Biochemist: The target is histidinol-phosphatase from the Terrabacteria group: MIDTHVHTWRCRHATGTAAEYVAAAAARGVRMLGFAEHLPLPRDLLAEDPHAASYAMPESELPQYLSEVREAADGADADGVRVLAGVEADLHPGNEAHVRSLLTGLEVDFVMGSVHYVDGWAFDDPDRQAGYERWSADDLWERYFRDLTVAARSGIADVMAHPDLVKKFRCWPKRDPRELFAAFADAAAAAGVAVEVSTAGLRKPCAEIYPGDELLRMLRSRDVPVTVGSDAHRPEEIAYAYEQAVEALSRAGYRSAVVFVRRRMEEVGL

The starting minibinder is: NYFIDKMREREEKFRNSRNPEIRRILEEFMRTLAELEENARRPPSPETERRQDELEEALIQLALEMIKAQEAEEREEAAAR

Folding the sequences together gives this model.
């Protein structure tokens, strides 16, 4: 089993230390564990919306986070767990310069890119769901996938996280989304960016893996590599529904996944 | 300065709160904001830049604490009705 997307308490909305996640991974038989803690958000965003301080660690803690993950990695081989030190970078419009600044000189195994904001709104925050009243589902999906596609082209990320996250709260388009999917899949292929298959959606109101089967087949048809993650926010969520992720990959024609070590892609068995 | 302007808007929002917890936090917030403004007037250096970052992080946390305290008060008032 692999899990390339777990958090720690440092993001302020999860629990558990890096060592606790390694112990849980060992107990569950996870052989590759990737930490992708939320990269700090910019000061102007936090000034505008202090609630966003609950989404990520402050900049001052980033070195401590990486140190803790690497310390946990040093002991993990004895337990049969390979640990990868990564970050999850929000790539909403206007945030690329901030992310590049934080990544300059930062030694990580991988960068997971995500989009959690549309037009300044944190659309996946369960406490911010009133914002859906301001959007048709079709307009929201078009804007989200446009921003996600730009993020994939940016050259910042190794992996694009949970690519149809916009569906999380049962937000389904009425128009056919296939043109949006194709544009994103083409951008990921052209940029050499992998895509996460996240089981977290099975625990959310949408009750679906990110991405759904149609987008996953489009990624496969363009030979876009995939990884598997749980988006765990507690140690007991590691490798959640892993067999369902393997089944989804198999239906789309994937026989393997990828991970990244010091920003280099490695093929791994399921 | 955009950050300072937003912090002043937060001070104004909470200035007349009767909540004792918010008033306590606001007192520290105002002291920290005054320090930030003082530091911003000093010549740039590695020391003043590090201090600027520390003060900005502190102000964000104090603002969040005031917002949470207000939300908790609103929930208690709604439950009492």
């Amino acid at each position: 089993m692999i899990d390339t997307h777990v958090h720690t308490w440092r993001c302020r909305h999860a629990t558990g230390t890096a060592a606790e996640y390694v112990a849980a991974a060992a107990a569950r038989g996870v052989r590759m564990l990737g930490f992708a803690e939320h990269l700090p958000l910019p000061r102007d965003l936090l000034a505008e919306d202090p609630h966003a301080a609950s989404y990520a660690m402050p900049e001052s803690e980033l070195p401590q986070y990486l140190s803790e993950v690497r310390e946990a990695a040093d002991g993990a081989d004895a337990d049969g767990v390979r640990v990868l030190a990564g970050v999850e970078a929000d790539l909403h419009p206007g945030n690329e310069a901030h992310v590049r600044s934080l990544l300059t000189g930062l030694e990580v195994d991988f960068v997971m890119g995500s989009v959690h904001y549309v037009d300044g709104w944190a659309f996946d925050d369960p406490d911010r769901q009133a914002g859906y009243e301001r959007w048709s589902a079709d307009d929201l999906w078009e804007r989200y996938f446009r921003d996600l596609t730009v993020a994939a082209r940016s050259g910042i990320a190794d992996v694009m996280a949970h690519p149809d996250l916009v569906k999380k709260f049962r937000c389904w388009p009425k128009r056919d989304p296939r043109e949006l999917f194709a544009a994103f899949a083409d951008a990921a292929a052209a940029a050499g960016v992998a895509v996460e298959v996240s089981t977290a959606g099975l625990r959310k109101p949408c009750a679906e893996i990110y991405p759904g089967d149609e987008l996953l087949r489009m990624l496969r048809s363009r030979d876009v590599p995939v990884t598997v993650g749980s988006d765990a926010h507690r140690p007991e969520e590691i490798a959640y529904a892993y067999e369902q992720a393997v089944e989804a990959l198999s239906r789309a024609g994937y026989r393997s996944a990828v991970v990244f070590v010091r920003r280099r892609m490695e093929e791994v068995g399921l | 300065n955009y950050f300072i302007d937003k912090m002043r808007e937060r001070e104004e929002k909470f200035r007349n709160s009767r909540n004792p917890e918010i008033r306590r936090i606001l007192e520290e917030f105002m002291r920290t904001l005054a320090e930030l403004e003082e530091n911003a007037r000093r010549p740039p250096s590695p020391e003043t830049e590090r201090r600027q970052d520390e003060l900005e992080e502190a102000l964000i946390q104090l603002a969040l604490e005031m917002i949470k305290a207000q939300e908790a008060e609103e929930r208690e008032e709604a439950a009492a009705r």

Structural biologist: Every structure and outcome here comes from computational prediction, with nothing measured in an assay.

Biochemist: Is p.Arg10Tyr/p.Glu57Leu/p.Gln61Asp in the binder an upgrade over the starting design?

Structural biologist: No, it's a large predicted downgrade. Originally, Arg10 in the binder's first helix hydrogen-bonds to the backbone of the target's Glu48 and rests against Pro50. Glu57, in the third helix, engages the target's Arg43, Pro58 and Ser60, while Gln61 has no regular partner. The variant cannot be placed reliably on the target, and this step alone can't tell us which change is responsible.

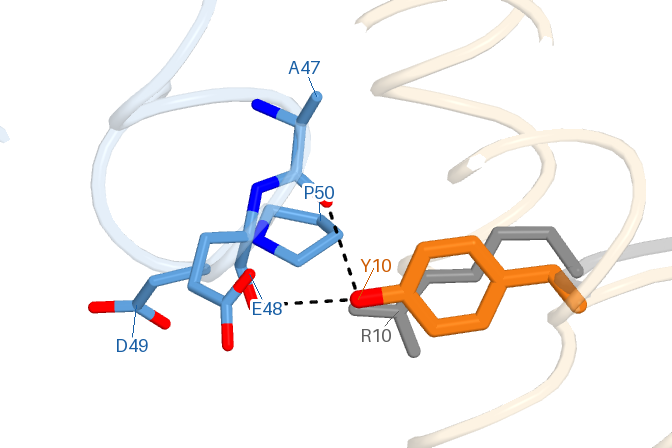
Close-up of p.Arg10Tyr near the target's Ala47, Glu48 and Pro50, with the old side chain gray, the new one orange and target residues blue. Dashes in these pictures mark polar contacts in a single prediction; some don't hold up in repeat predictions, and the text doesn't count them.

Biochemist: Does p.Glu57Leu alone impair binding?

Structural biologist: Yes, predicted binding is severely impaired, and the binder's position becomes uncertain. Glu57 forms a salt bridge with the target's Arg43 and hydrogen-bonds to Ser60, including its backbone. Leucine's side chain can do neither, so this spot probably needs a polar group. This change could by itself account for the previous result.

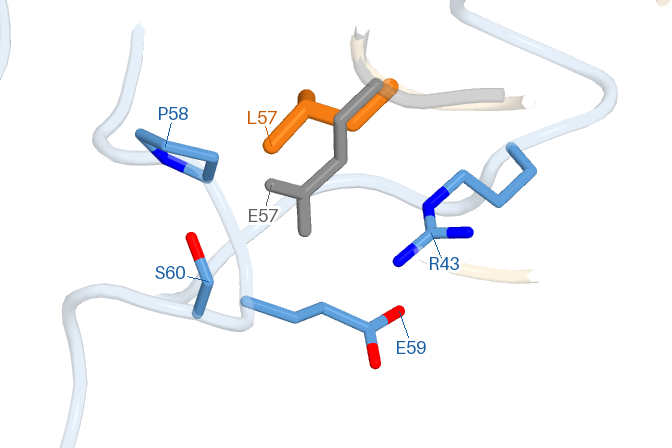
p.Glu57Leu, overlaid on the earlier pose, beside the target's Arg43, Pro58 and Ser60.

Biochemist: What's the binding outcome of p.Ile60His/p.Ala63Ile/p.Glu71Ser?

Structural biologist: A large predicted reduction. Along the third helix, Ile60 packs against the target's Leu46, Ala63 touches Pro50, and Glu71 hydrogen-bonds to His51. No dependable complex emerges afterward. A polar ring beside leucine, extra bulk beside proline or a serine too short to reach could each be the cause.

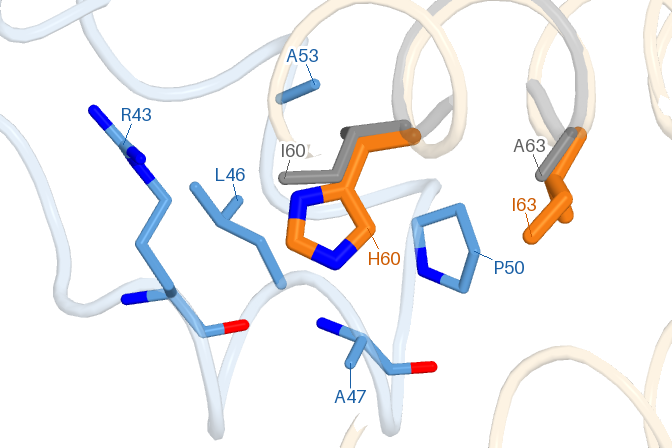
p.Ile60His and p.Ala63Ile, overlaid on the earlier pose, near the target's Leu46 and Pro50.

Biochemist: Is p.Lys6Arg/p.Glu56Ala/p.Lys68Leu an upgrade?

Structural biologist: No, it's a steep downgrade in the prediction, with no trustworthy arrangement on the target. Lys6 lies against the target's Ala47 and pairs with Glu48, Glu56 pairs with Arg43, and Lys68 only grazes Ser54. Arginine preserves a charge whereas alanine removes one, which makes position 56 a suspect, though the changes aren't separated.

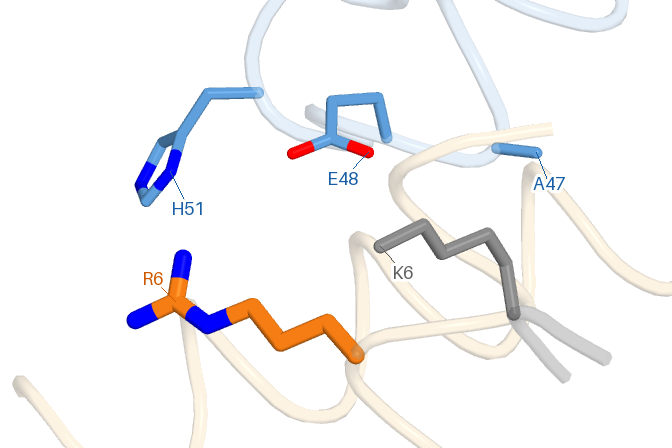
p.Lys6Arg, overlaid on the earlier pose, near the target's Ala47 and Glu48.

Biochemist: Does p.Met7Ile impair binding?

Structural biologist: Yes, modelled binding is badly impaired. Met7, in the first helix, packs against the target's Ala47, and with isoleucine the binder finds no convincing placement. Both residues are hydrophobic, so shape is the likely issue: a flexible, unbranched chain may fit around that small alanine in a way a branched one cannot.

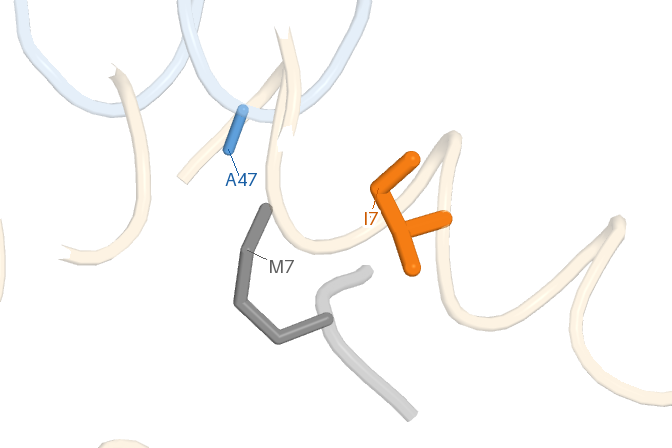
p.Met7Ile, overlaid on the earlier pose, beside the target's Ala47.

Biochemist: What's the outcome of p.Tyr2His/p.Asp53Asn/p.Glu65Gln?

Structural biologist: No meaningful shift in predicted binding, so we keep the starting design. Tyr2 packs on the target's Asp44 and hydrogen-bonds to Glu48, whereas histidine merely brushes Glu48. Asn53 replaces aspartate's salt bridge to the target's Arg43 with a hydrogen bond. Position 65 stays out of contact, and the binder's Leu64 picks up the target's Ser54. Apparently neither the tyrosine nor the charge at 53 is essential.

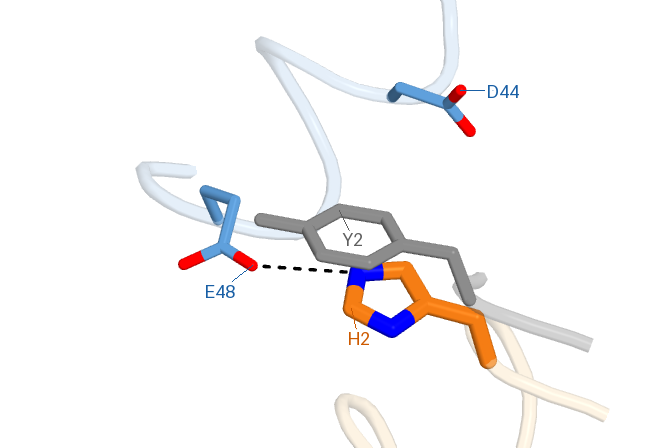
p.Tyr2His near the target's Asp44 and Glu48.

Biochemist: Is p.Met7Leu/p.Glu56Leu an upgrade?

Structural biologist: No, it's a major computed downgrade, and the binding geometry is unresolved. The variant puts another branched residue where Met7 meets the target's Ala47, and removes the charge that pairs Glu56 with Arg43. Either might be enough.

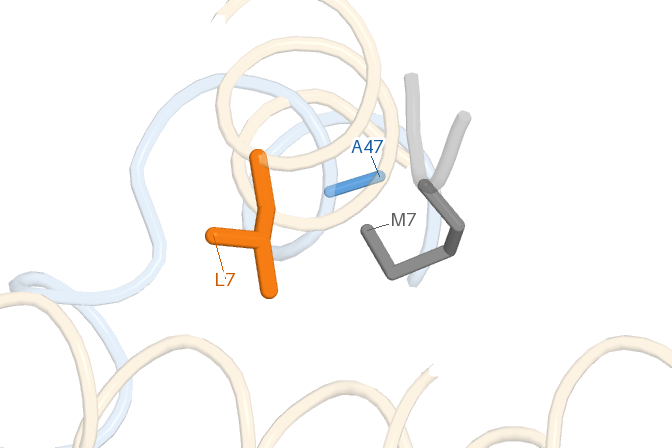
p.Met7Leu, overlaid on the earlier pose, beside the target's Ala47.

Biochemist: Does p.Asp53Glu/p.Ile60Arg/p.Ile67Leu impair binding?

Structural biologist: Yes, it is predicted to impair it heavily. Asp53 pairs with the target's Arg43, Ile60 contacts Leu46, and Ile67 contacts Pro50. The variant has no reliable placement to compare. Arginine at 60 brings a positive charge to a hydrophobic contact near the target's own Arg43, a plausible mismatch, but the milder changes may contribute too.

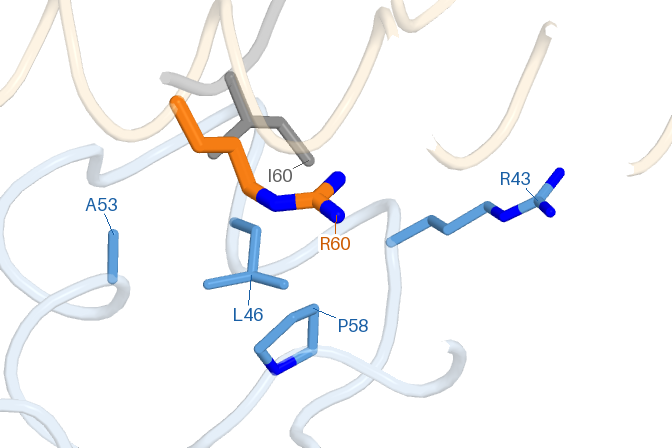
p.Ile60Arg near the target's Arg43, Leu46 and Pro58.

Biochemist: What's the outcome of p.Glu56Leu by itself?

Structural biologist: A large reduction in predicted binding, again without a credible complex. This isolates position 56, where leucine cannot reproduce glutamate's salt bridge to the target's Arg43. That charge pair probably anchors the third helix. It also means we can't judge Leu7 from the earlier double change.

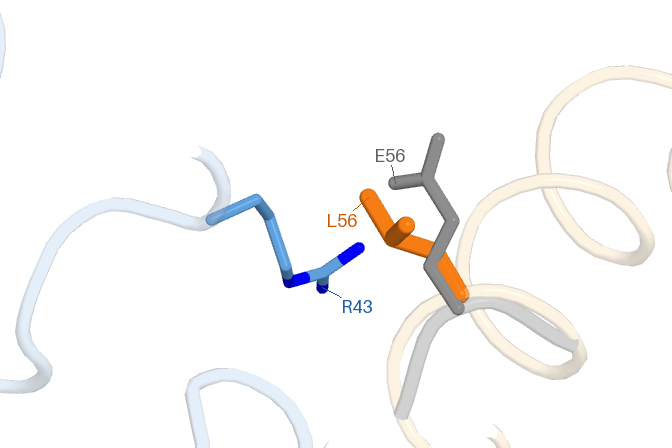
p.Glu56Leu, overlaid on the earlier pose, beside the target's Arg43.

Biochemist: Is p.Ile25Val/p.Asp53Thr an upgrade?

Structural biologist: Yes, it's a predicted upgrade and becomes the best design so far. Position 25, in the second helix, has no stable target contact with either residue. Thr53 gives up aspartate's contact with the target's Arg43, and Glu57 loses its salt bridge there too. Meanwhile, Glu57 gains a hydrogen bond to the backbone of the target's Glu59, and Lys6 packs against Glu48. Perhaps fewer acids around Arg43 let the binder settle better, but neither change can take sole credit.

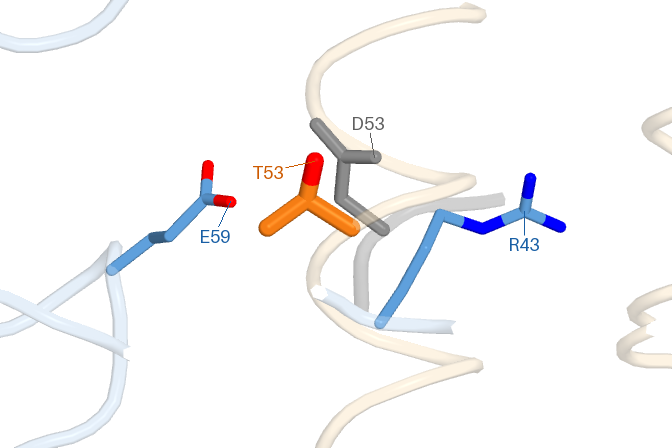
p.Asp53Thr with the target's Arg43 and Glu59.

Biochemist: On that new background, does p.Asn1Asp/p.Glu57Asp/p.Leu64Ser impair binding?

Structural biologist: Yes, expected binding falls sharply, even though Asp1 gains a salt bridge to the target's Arg43 that asparagine lacked. The shorter Asp57 still hydrogen-bonds to the target's Ser60 but misses the Glu59 backbone. Ser64 keeps leucine's contact with the target's Pro50 but loses His51, as do the binder's Ile67 and Glu71. The third helix seems to loosen, through shortening at 57, 64 or both.

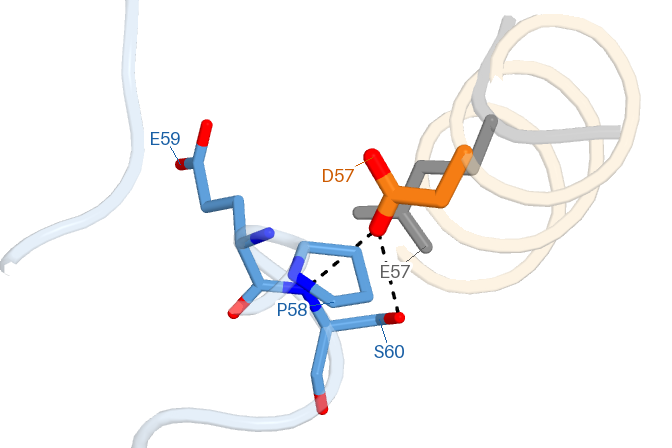
p.Glu57Asp beside the target's Pro58, Glu59 and Ser60.

Biochemist: What's the outcome of p.Met7Glu/p.Glu56Thr/p.Glu71Lys?

Structural biologist: A large computed reduction, leaving the binder's placement in doubt. The changes put a charge where Met7 meets the target's Ala47, remove the acid that pairs with Arg43, and reverse the charge of the residue that hydrogen-bonds to His51. Positions 7 and 56 are already sensitive individually, so we learn little about 71.

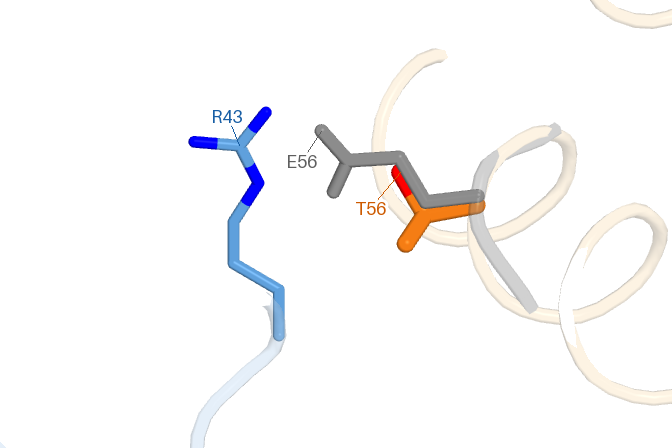
p.Glu56Thr, overlaid on the earlier pose, beside the target's Arg43.

Biochemist: Is p.Arg10Tyr alone an upgrade over the best design so far?

Structural biologist: Yes, it's an upgrade in predicted binding, and we carry it forward. Like arginine on this background, tyrosine hydrogen-bonds to the backbone of the target's Ala47 and Glu48 and packs against Pro50. The binder's Ala63 loses touch with that proline. These contacts don't explain the gain, although a rigid aromatic ring may suit proline's surface better. In the first step, any benefit was probably masked by Leu57.

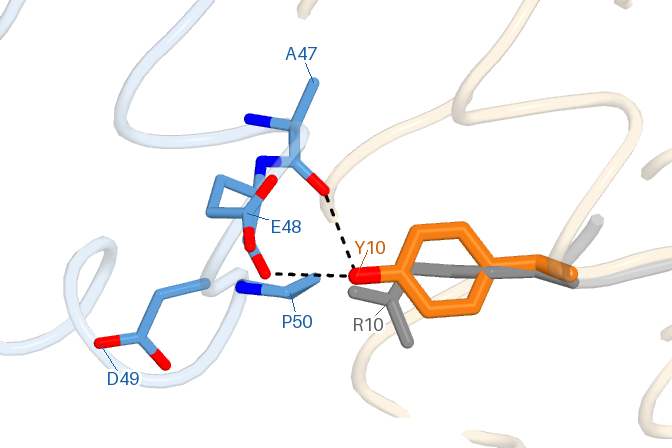
p.Arg10Tyr beside the target's Ala47, Glu48 and Pro50.

Biochemist: Does p.Phe3Tyr/p.Glu57Gln/p.Ile60Val impair binding?

Structural biologist: Yes, modelled binding is strongly impaired. Tyr3 retains contact with the target's Arg43 and Ala47, and Val60 with Leu46 and Pro50. Gln57 still touches the target's Pro58 but loses the hydrogen bonds to Glu59 and Ser60. Elsewhere, Ala63 regains the target's Pro50, while Glu56 packs less against Arg43 and Ile67 leaves His51. Position 57 is the likeliest cause, since a carboxylate accepts hydrogen bonds more strongly than an amide, but it isn't isolated here.

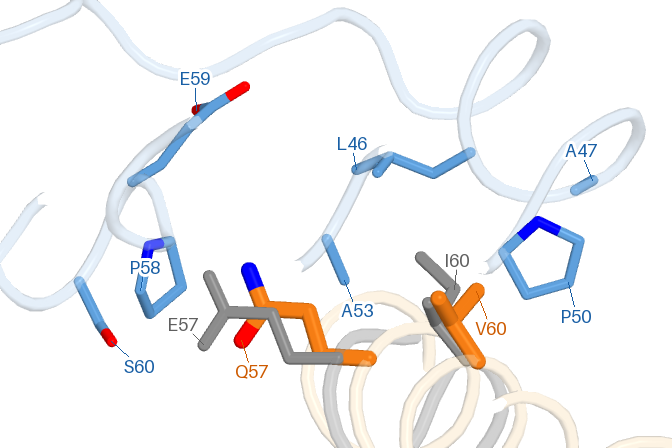
p.Ile60Val and p.Glu57Gln near the target's Leu46, Pro50, Pro58, Glu59 and Ser60.

Biochemist: What's the outcome of p.Ile22Val?

Structural biologist: No meaningful predicted shift, so Ile22 stays. This second-helix position makes no lasting contact with the target before or after, and trimming a methyl group there seems to be tolerated.

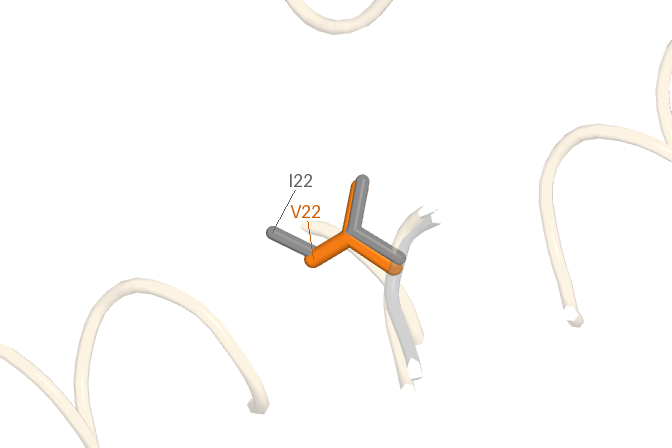
p.Ile22Val, with no target residue close enough to be drawn.

Biochemist: Is p.Tyr2Lys/p.Glu11Ala/p.Arg81Gln an upgrade?

Structural biologist: Yes, it's a computed upgrade, and all three changes are kept. Lys2 gives up tyrosine's contacts with the target's Asp44 and Glu48, and positions 11 and 81 have no steady partners either way. Thr53 and Ile60 now pack against the target's Arg43, while Ile60 leaves Pro50 and Tyr10 loses its bond to the Glu48 backbone. Adding a positive charge and removing a negative one near an acidic stretch of the target might help, but the contacts offer no clear explanation.

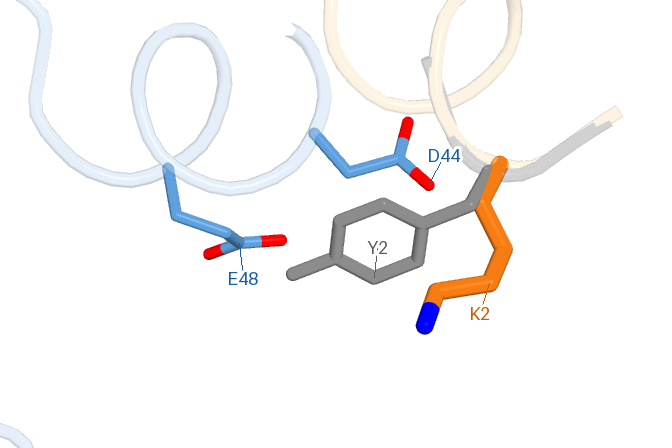
p.Tyr2Lys near the target's Asp44 and Glu48.

Biochemist: Does p.Tyr10Met impair binding?

Structural biologist: Yes, predicted binding is greatly impaired, so Tyr10 stays. Methionine still touches the target's Pro50 but loses the hydrogen bond to the Ala47 backbone. Ala63 regains the target's Pro50, but packing is lost between Lys6 and Glu48, Ile60 and Arg43, and Leu64 and Pro50. Arginine and tyrosine can both donate a side-chain hydrogen bond and methionine cannot, which suggests that packing alone is insufficient here.

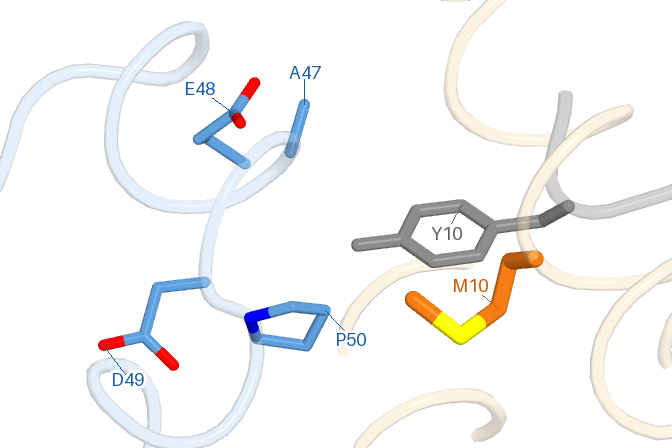
p.Tyr10Met beside the target's Ala47, Glu48 and Pro50.

Biochemist: Which design is best overall?

Structural biologist: The one carrying p.Tyr2Lys/p.Arg10Tyr/p.Glu11Ala/p.Ile25Val/p.Asp53Thr/p.Arg81Gln. It has a confidently modelled interface and is predicted to bind far better than the starting design.

Its sequence is: NKFIDKMREYAEKFRNSRNPEIRRVLEEFMRTLAELEENARRPPSPETERRQTELEEALIQLALEMIKAQEAEEREEAAAQ

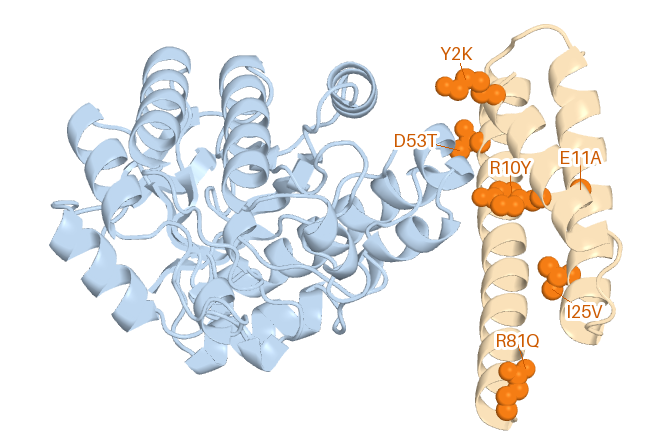
The final complex, with the target pale blue, the binder pale orange and side chains that differ from the start as orange spheres.

Biochemist: What does this target want from a binder?

Structural biologist: The predictions favor a first and third helix that combine hydrophobic packing with well-placed polar groups. On the first, they favor flexible Met7 against the target's Ala47, and a hydrogen-bond donor at 10, preferably tyrosine, that reaches the Ala47 backbone while covering Pro50. On the third, they favor Glu56 paired with the target's Arg43 and Glu57 reaching Glu59 and Ser60. Single changes support each of those four positions.

The remaining support is less certain, because those positions change only in combination. Phe3 packs on the target's Arg43 and Ala47, and Lys6 pairs with Glu48. Hydrophobic Ile60, Leu64 and Ile67 cover the target's Leu46, Pro50 and His51, with Lys68 and Glu71 also meeting His51. Position 53 does well with a small, neutral residue, and position 2 needs no direct contact.

The predictions argue against isoleucine at 7, methionine at 10, removing the acid at 56, and probably shortening or neutralizing the one at 57. Nor do they reward salt bridges for their own sake: a design can give some up at the target's Arg43 and still improve in predicted binding.